Student: The target is a peptidoglycan binding-like domain-containing protein from Pseudomonadota.

Target sequence: MAFSTTLIGTSGKLHTTYNTDWSVGRIGSNTREDVMLVQALFKIFYYELLGFNHDFDPPPNWNEVIAVDGYYGPVTQKHITHFQEQAIARGRKVLPDGIFDPFREPGASSTISKTRYALDLLNNGCANSCEEQNIDNYSNLPNREDMPALLRSALKKVKKKASKYS

Starting minibinder: QPDFKLLGINVARAVANPGDPKYRKRARKVLEFTARLAEAQPDKPEYREHYEEFLALYRKLEQ

Modelled complex:
Amino acid sequence: MAFSTTLIGTSGKLHTTYNTDWSVGRIGSNTREDVMLVQALFKIFYYELLGFNHDFDPPPNWNEVIAVDGYYGPVTQKHITHFQEQAIARGRKVLPDGIFDPFREPGASSTISKTRYALDLLNNGCANSCEEQNIDNYSNLPNREDMPALLRSALKKVKKKASKYS
Amino acid sequence: QPDFKLLGINVARAVANPGDPKYRKRARKVLEFTARLAEAQPDKPEYREHYEEFLALYRKLEQ
Repeated sequence: MAFSTTLIGTSGKLHTTYNTDWSVGRIGSNTREDVMLVQALFKIFYYELLGFNHDFDPPPNWNEVIAVDGYYGPVTQKHITHFQEQAIARGRKVLPDGIFDPFREPGASSTISKTRYALDLLNNGCANSCEEQNIDNYSNLPNREDMPALLRSALKKVKKKASKYS
Repeated sequence: QPDFKLLGINVARAVANPGDPKYRKRARKVLEFTARLAEAQPDKPEYREHYEEFLALYRKLEQ
């Protein structure tokens, strides 16, 4: 299930990032808490940070906010595909495969494909834009009362490696 | 649901920085989003109220 990883930045400050245990998206395991995390990050990045996210607009015809319900479906898949396309359009080396794999470690590329993990890039986008705006929407995610209890409980678990890679 | 306080900051920043096209572009995105949201959910009149508030602020840039 989804979890937190704590790392020490260049200034010695503790940073928290969020990862899935398994893949979310096309042909992914799509476990409930993993899907909740991906949906929550899209809610922060596209909708809470609208206008502050360096022109990462929501998918076209966006007339509703993505739900954080843990159910993988067409809306969640559309956001996954859209984010990968936007990252590629901005020069990031991301696979456009419709799948968010767990990243092996923050900032790492796949050693096989030499691509960045889109989930890691999404975490970075949320963190950087929230820091720029001096808001805690991303950093306080495990304690947000508007998030499902299952997601909050999952993100209180601190670990280093996704189950996919164990 | 949307964070209308944070969305409104985009419009306010455009009014505070009328010569900066990036803030105007961001404010336009907020207007387009809130208009679509209000149209899709007519049973939530507060969405239209937020849109109209943001639109009134944005029109100051067109003066």

All structures and effects on binding here are computed, not measured.

What happens with glutamate in place of the binder's Gln1 and alanine in place of Phe33?

Tutor: The pair is predicted to impair binding. Gln1 is at the binder's tip and Phe33 in its second helix. Neither the starting design nor this mutant can be placed reliably on the target, so contacts cannot explain the result.

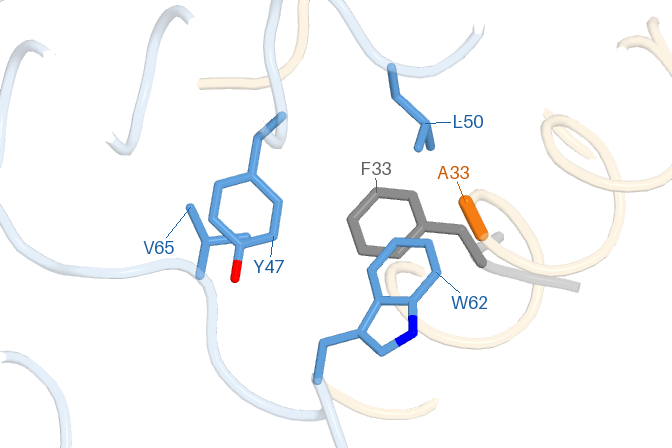
Alanine in place of Phe33 is shown with target Tyr47, Leu50 and Trp62, with the old side chain gray, the new one orange and target residues blue. Only one of the repeated predictions is pictured each time, with dashes for its possible hydrogen bonds; only those that persist from model to model count as bonds in the text.

Student: What about valine in place of Leu6?

Tutor: The modelled interaction gets weaker. This first-helix side chain becomes shorter while staying hydrophobic, and how the binder docks remains uncertain.

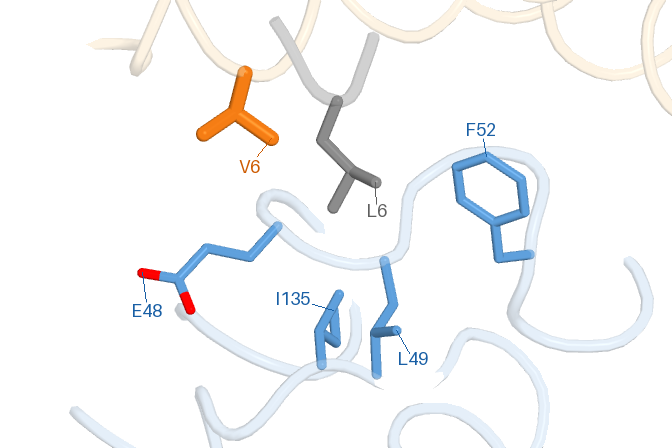
Valine in place of Leu6, with target Glu48, Phe52 and Ile135.

Student: And arginine in place of Phe33?

Tutor: It is predicted to destabilize the complex. An aromatic ring gives way to a flexible, charged side chain, perhaps costing hydrophobic surface, though no dependable contacts confirm that.

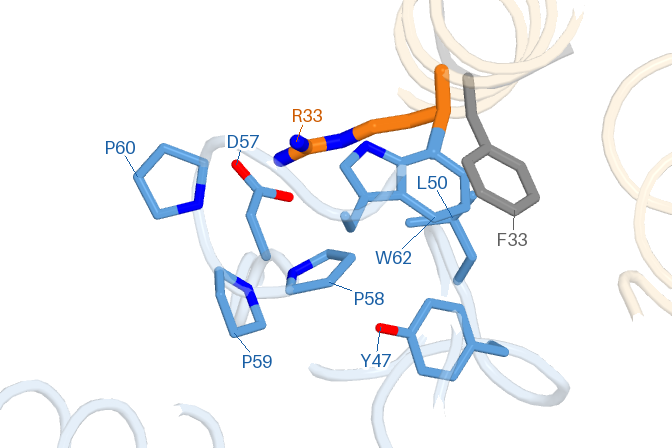
Arginine in place of Phe33, with target Tyr47, Leu50 and Trp62.

Student: Threonine in place of Phe33, with phenylalanine in place of Gln41?

Tutor: The modelled interface deteriorates. The second helix loses a ring and the following loop gains one, with the docking still unresolved. All three mutants lacking Phe33 fare worse, hinting that its ring is useful.

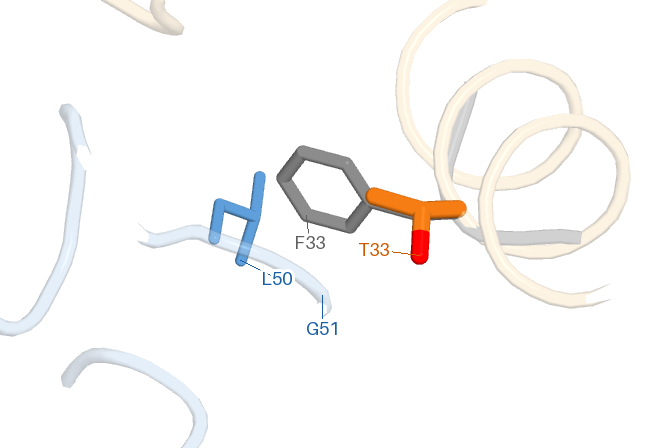
Threonine in place of Phe33, with target Leu50 and Gly51 and the old binder overlaid on the new pose.

Student: How about lysine in place of Leu6 and phenylalanine in place of Arg13?

Tutor: Together they are predicted to impair binding. A positive charge and a hydrophobic group effectively trade places along the first helix, but no reliable pose shows why that hurts.

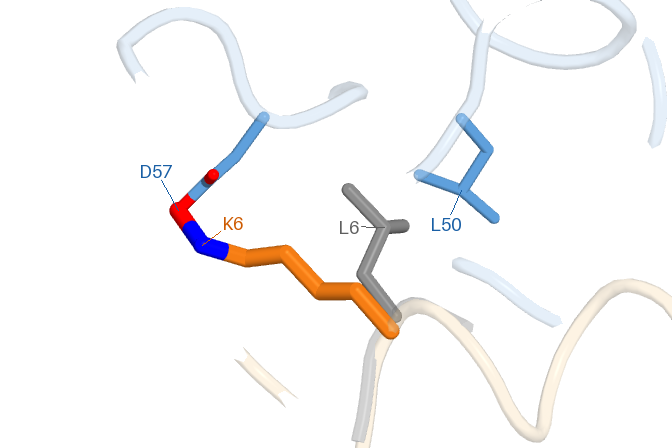
Lysine in place of Leu6, with target Leu50 and Asp57 and the old binder overlaid on the new pose.

Student: What does phenylalanine in place of Asn10 do?

Tutor: It weakens the modelled interaction. The first helix exchanges a small hydrogen-bonding amide for a bulky ring, and the binder's placement stays unclear.

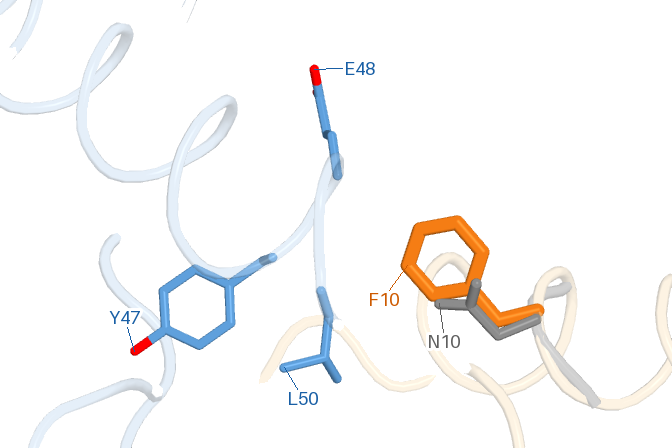
Phenylalanine in place of Asn10, with target Tyr47, Glu48 and Leu50 and the old binder overlaid on the new pose.

Student: And that same substitution with asparagine in place of His50?

Tutor: This is also predicted to impair binding relative to the start. The added change in the binder's third helix brings no settled pose.

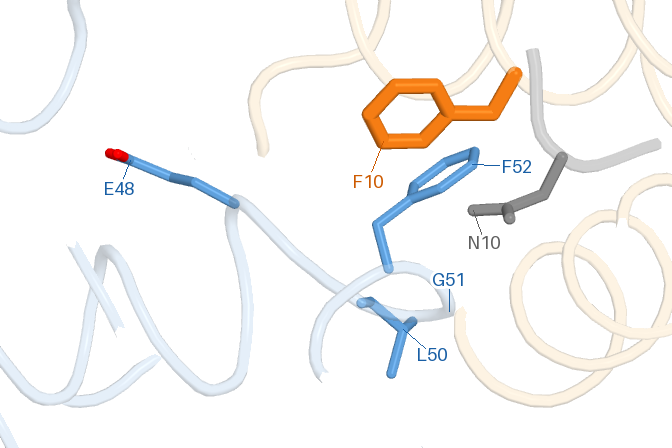
Phenylalanine in place of Asn10, with target Leu50, Gly51 and Phe52.

Student: Tyrosine in place of Asn10?

Tutor: Again the modelled interface deteriorates. Tyrosine can form hydrogen bonds, so bulk may be the problem both rings share, though there are no trustworthy contacts to check.

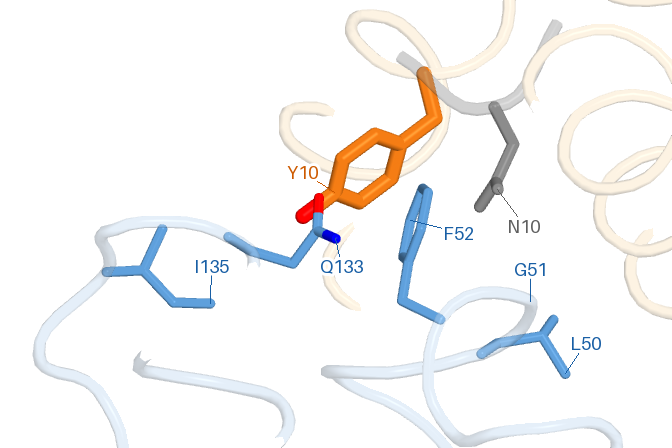
Tyrosine in place of Asn10, with target Leu50, Phe52 and Gln133.

Student: Glutamine in place of Arg13?

Tutor: That is predicted to improve binding greatly, and this mutant becomes the working design. The binder now has a well-defined pose, in which its Leu6 rests against target Glu48, Phe52 and Ile135, and its Asn10 hydrogen-bonds to the backbone of target Leu50. Gln13 itself only grazes target Phe52, so the benefit may come from removing arginine's length or charge.

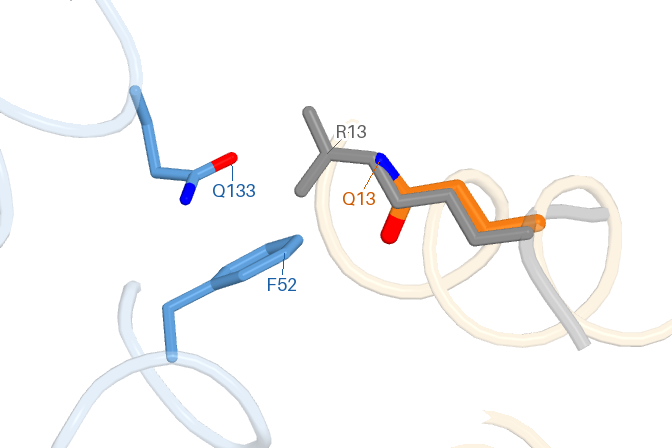
Glutamine in place of Arg13, with target Phe52 and Gln133.

Student: What about phenylalanine in place of that Gln13?

Tutor: The modelled interaction gets much weaker, and the defined pose is lost. Glutamine's light contact with target Phe52 evidently does not mean a ring will suit the spot. Since arginine also does poorly, the position seems to prefer a smaller, neutral polar side chain.

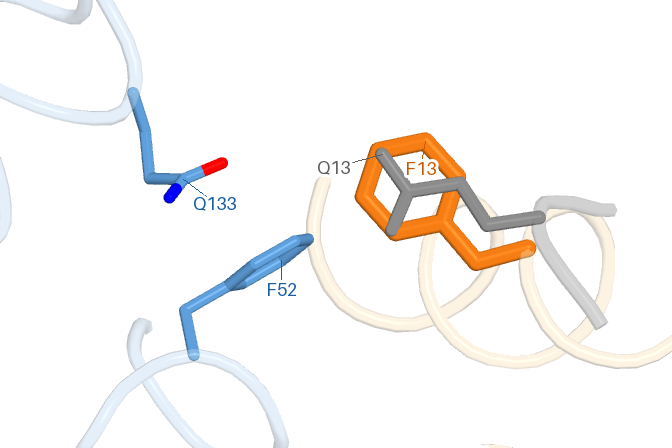
Phenylalanine in place of Gln13, with target Phe52 and Gln133.

Student: Tyrosine in place of Leu6, with valine in place of Asn10?

Tutor: They are predicted to destabilize the complex severely, leaving no reliable docking. Both original residues lie against target Phe52. Tyrosine may crowd that patch, and valine's side chain cannot make asparagine's hydrogen bond to target Leu50. Either or both could be responsible.

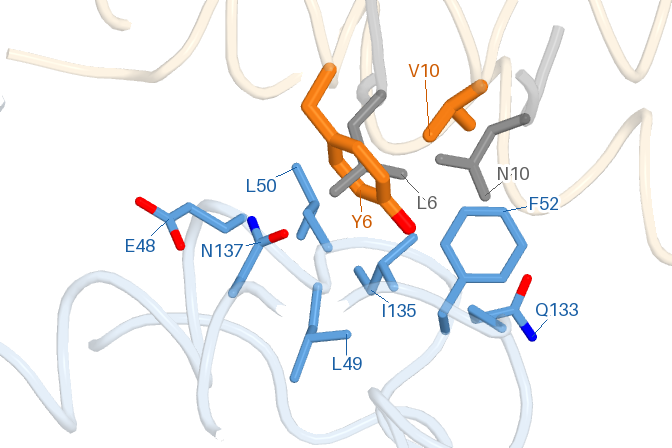
Tyrosine in place of Leu6 and valine in place of Asn10, with target Glu48, Leu50, Phe52 and Ile135.

Student: Valine in place of Leu6, with alanine in place of Glu39?

Tutor: The modelled interface improves greatly, and both substitutions enter the working design. Of leucine's three target partners, valine keeps only Ile135, while position 39, in the second helix, has no lasting target contact before or after.

Elsewhere, binder Gln13 gains a hydrogen bond to target Gln133, and binder Lys29 settles against target Leu50. Binder Arg36 loses contact with target Asn61, and binder Asp3 comes close to the similarly negative target Glu48.

Student: Why does valine fare differently than before?

Tutor: It now accompanies Gln13 and Ala39. The scattered contact changes suggest the binder sits a little differently, but the effects of Val6 and Ala39 cannot be separated.

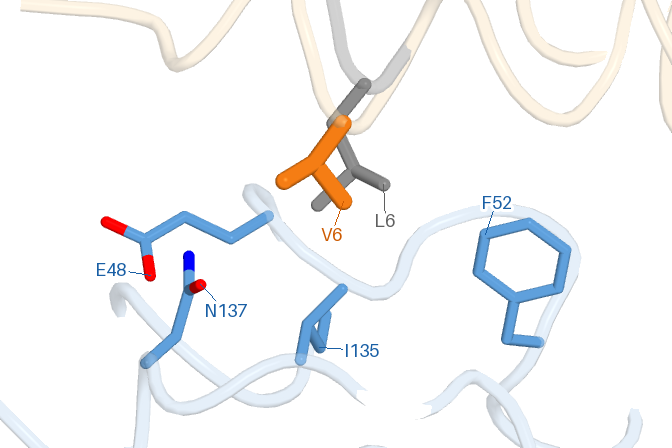
Valine in place of Leu6, with target Glu48, Phe52 and Ile135.

Student: What about proline in place of Asn10 and asparagine in place of Gln41?

Tutor: That mutant is predicted to impair binding. Proline still touches target Phe52 but loses the hydrogen bond to the backbone of target Leu50, and it may strain the helix. The shorter Asn41 merely brushes target Asn63, where glutamine reaches the backbone with a hydrogen bond. Binder Lys29 also leaves target Leu50. The two missing bonds plausibly contribute.

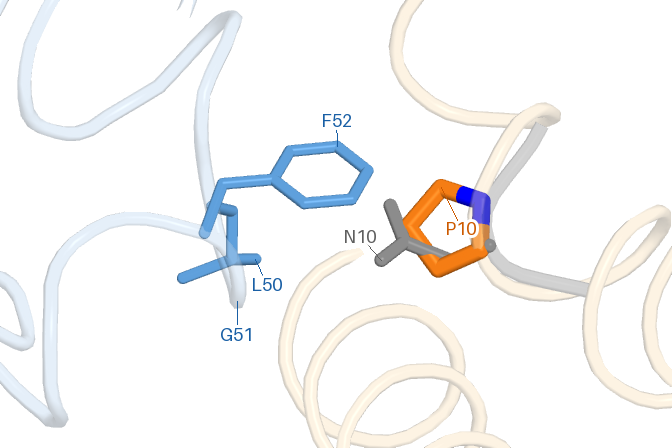
Proline in place of Asn10, with target Leu50, Gly51 and Phe52.

Student: Isoleucine in place of Lys29, with tyrosine in place of Gln41?

Tutor: The modelled interaction gets far weaker, and the pose becomes uncertain. In the working design, Lys29 reaches from the second helix to form salt bridges with target Asp55 and Asp57, which isoleucine cannot do. Tyrosine may also forfeit the hydrogen bond to target Asn63, so the lost charge need not be the whole explanation.

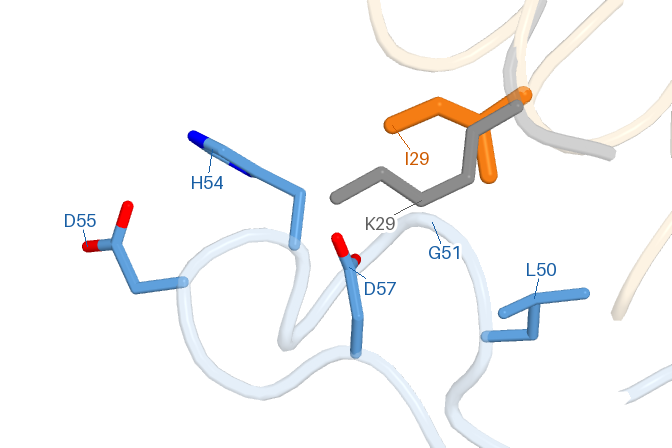
Isoleucine in place of Lys29, with target Leu50, Asp55 and Asp57.

Student: Leucine in place of Asp3, with glutamate in place of Leu57?

Tutor: These are predicted to stabilize the complex, and the working design takes both. Asp3, in the first helix, hydrogen-bonds to target Asn137 but sits against the like charge of target Glu48. Leucine gives up that bond, removes the charge and nestles against target Tyr47 and Glu48.

Binder Pro2 now meets target Arg144 and Asp146, and binder Val6 meets target Glu48, while binder Lys29 loses its packing against target Asp57 but keeps the salt bridge. Relief of repulsion is a plausible cause. Still, the third-helix substitution at binder position 57 could contribute, although neither residue there steadily touches the target.

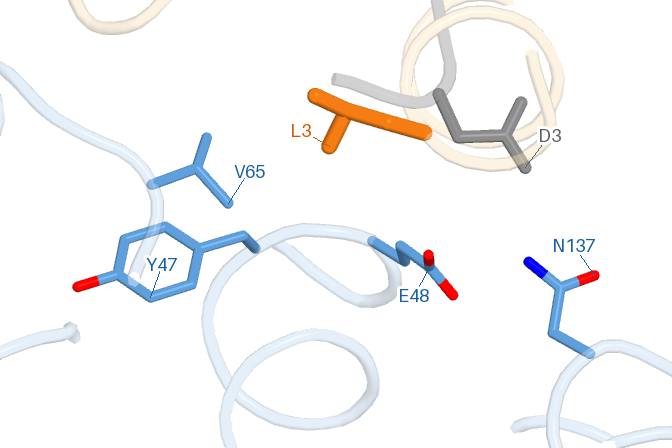
Leucine in place of Asp3, with target Tyr47, Glu48 and Asn137.

Student: Tryptophan in place of Arg36, with histidine in place of Ala40?

Tutor: The modelled interface deteriorates sharply, with no dependable pose left. Arg36 and Ala40 are one turn apart on the second helix, and both lie against target Asn63. Two rigid rings may not fit beside that target loop.

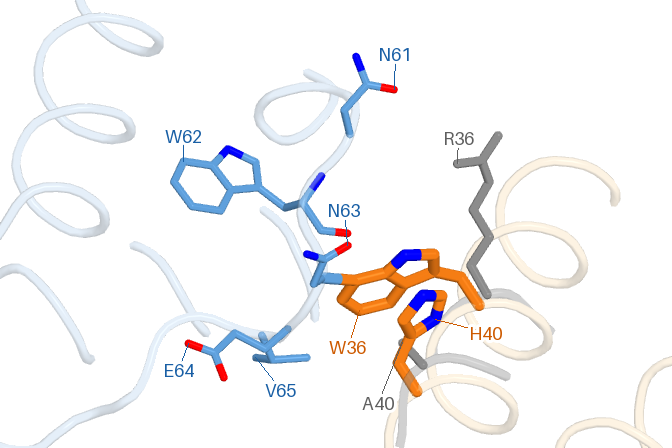
Tryptophan in place of Arg36 and histidine in place of Ala40, with target Asn61, Trp62 and Asn63.

Student: Which design is best overall?

Tutor: The one carrying Leu3, Val6, Gln13, Ala39 and Glu57, which is predicted to bind far better than the start.

Final sequence: QPLFKVLGINVAQAVANPGDPKYRKRARKVLEFTARLAAAQPDKPEYREHYEEFLAEYRKLEQ

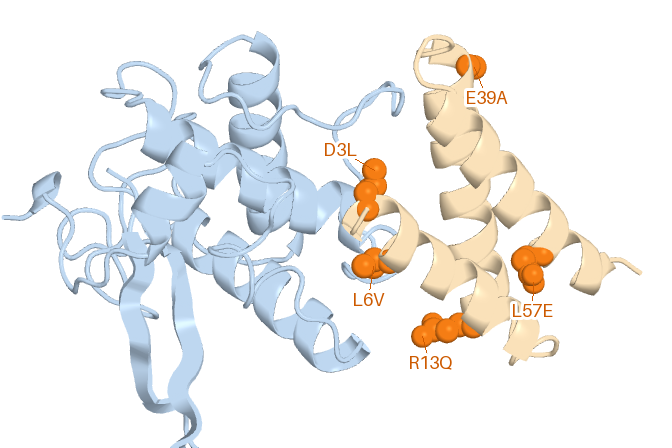
The whole final complex, with the target pale blue, the binder pale orange and side chains that differ from the start as orange spheres.

Student: So what does this target want from a binder?

Tutor: The predictions favor two helices covering a site made largely of target loops. Hydrophobic side chains supply much of the contact: binder Leu3 on target Tyr47, binder Val6 and Ile9 on target Phe52, binder Leu7 on target Leu50, binder Phe33 among target Tyr47, Leu50 and Trp62, and binder Leu37 along target Asn63 to Val65.

Around these, they favor amides at binder positions 10 and 41 to hydrogen-bond with the target backbone, a neutral glutamine at 13 facing target Gln133, and a positive charge at 29 for target Asp55 and Asp57.

They argue against rings at binder positions 10 and 13, arginine at 13, and giving up Phe33. More tentatively, because the evidence comes from paired substitutions, they disfavor a negative charge at 3, proline or valine at 10, losing the charge at 29, and bulky rings at 6, 36, 40 or 41.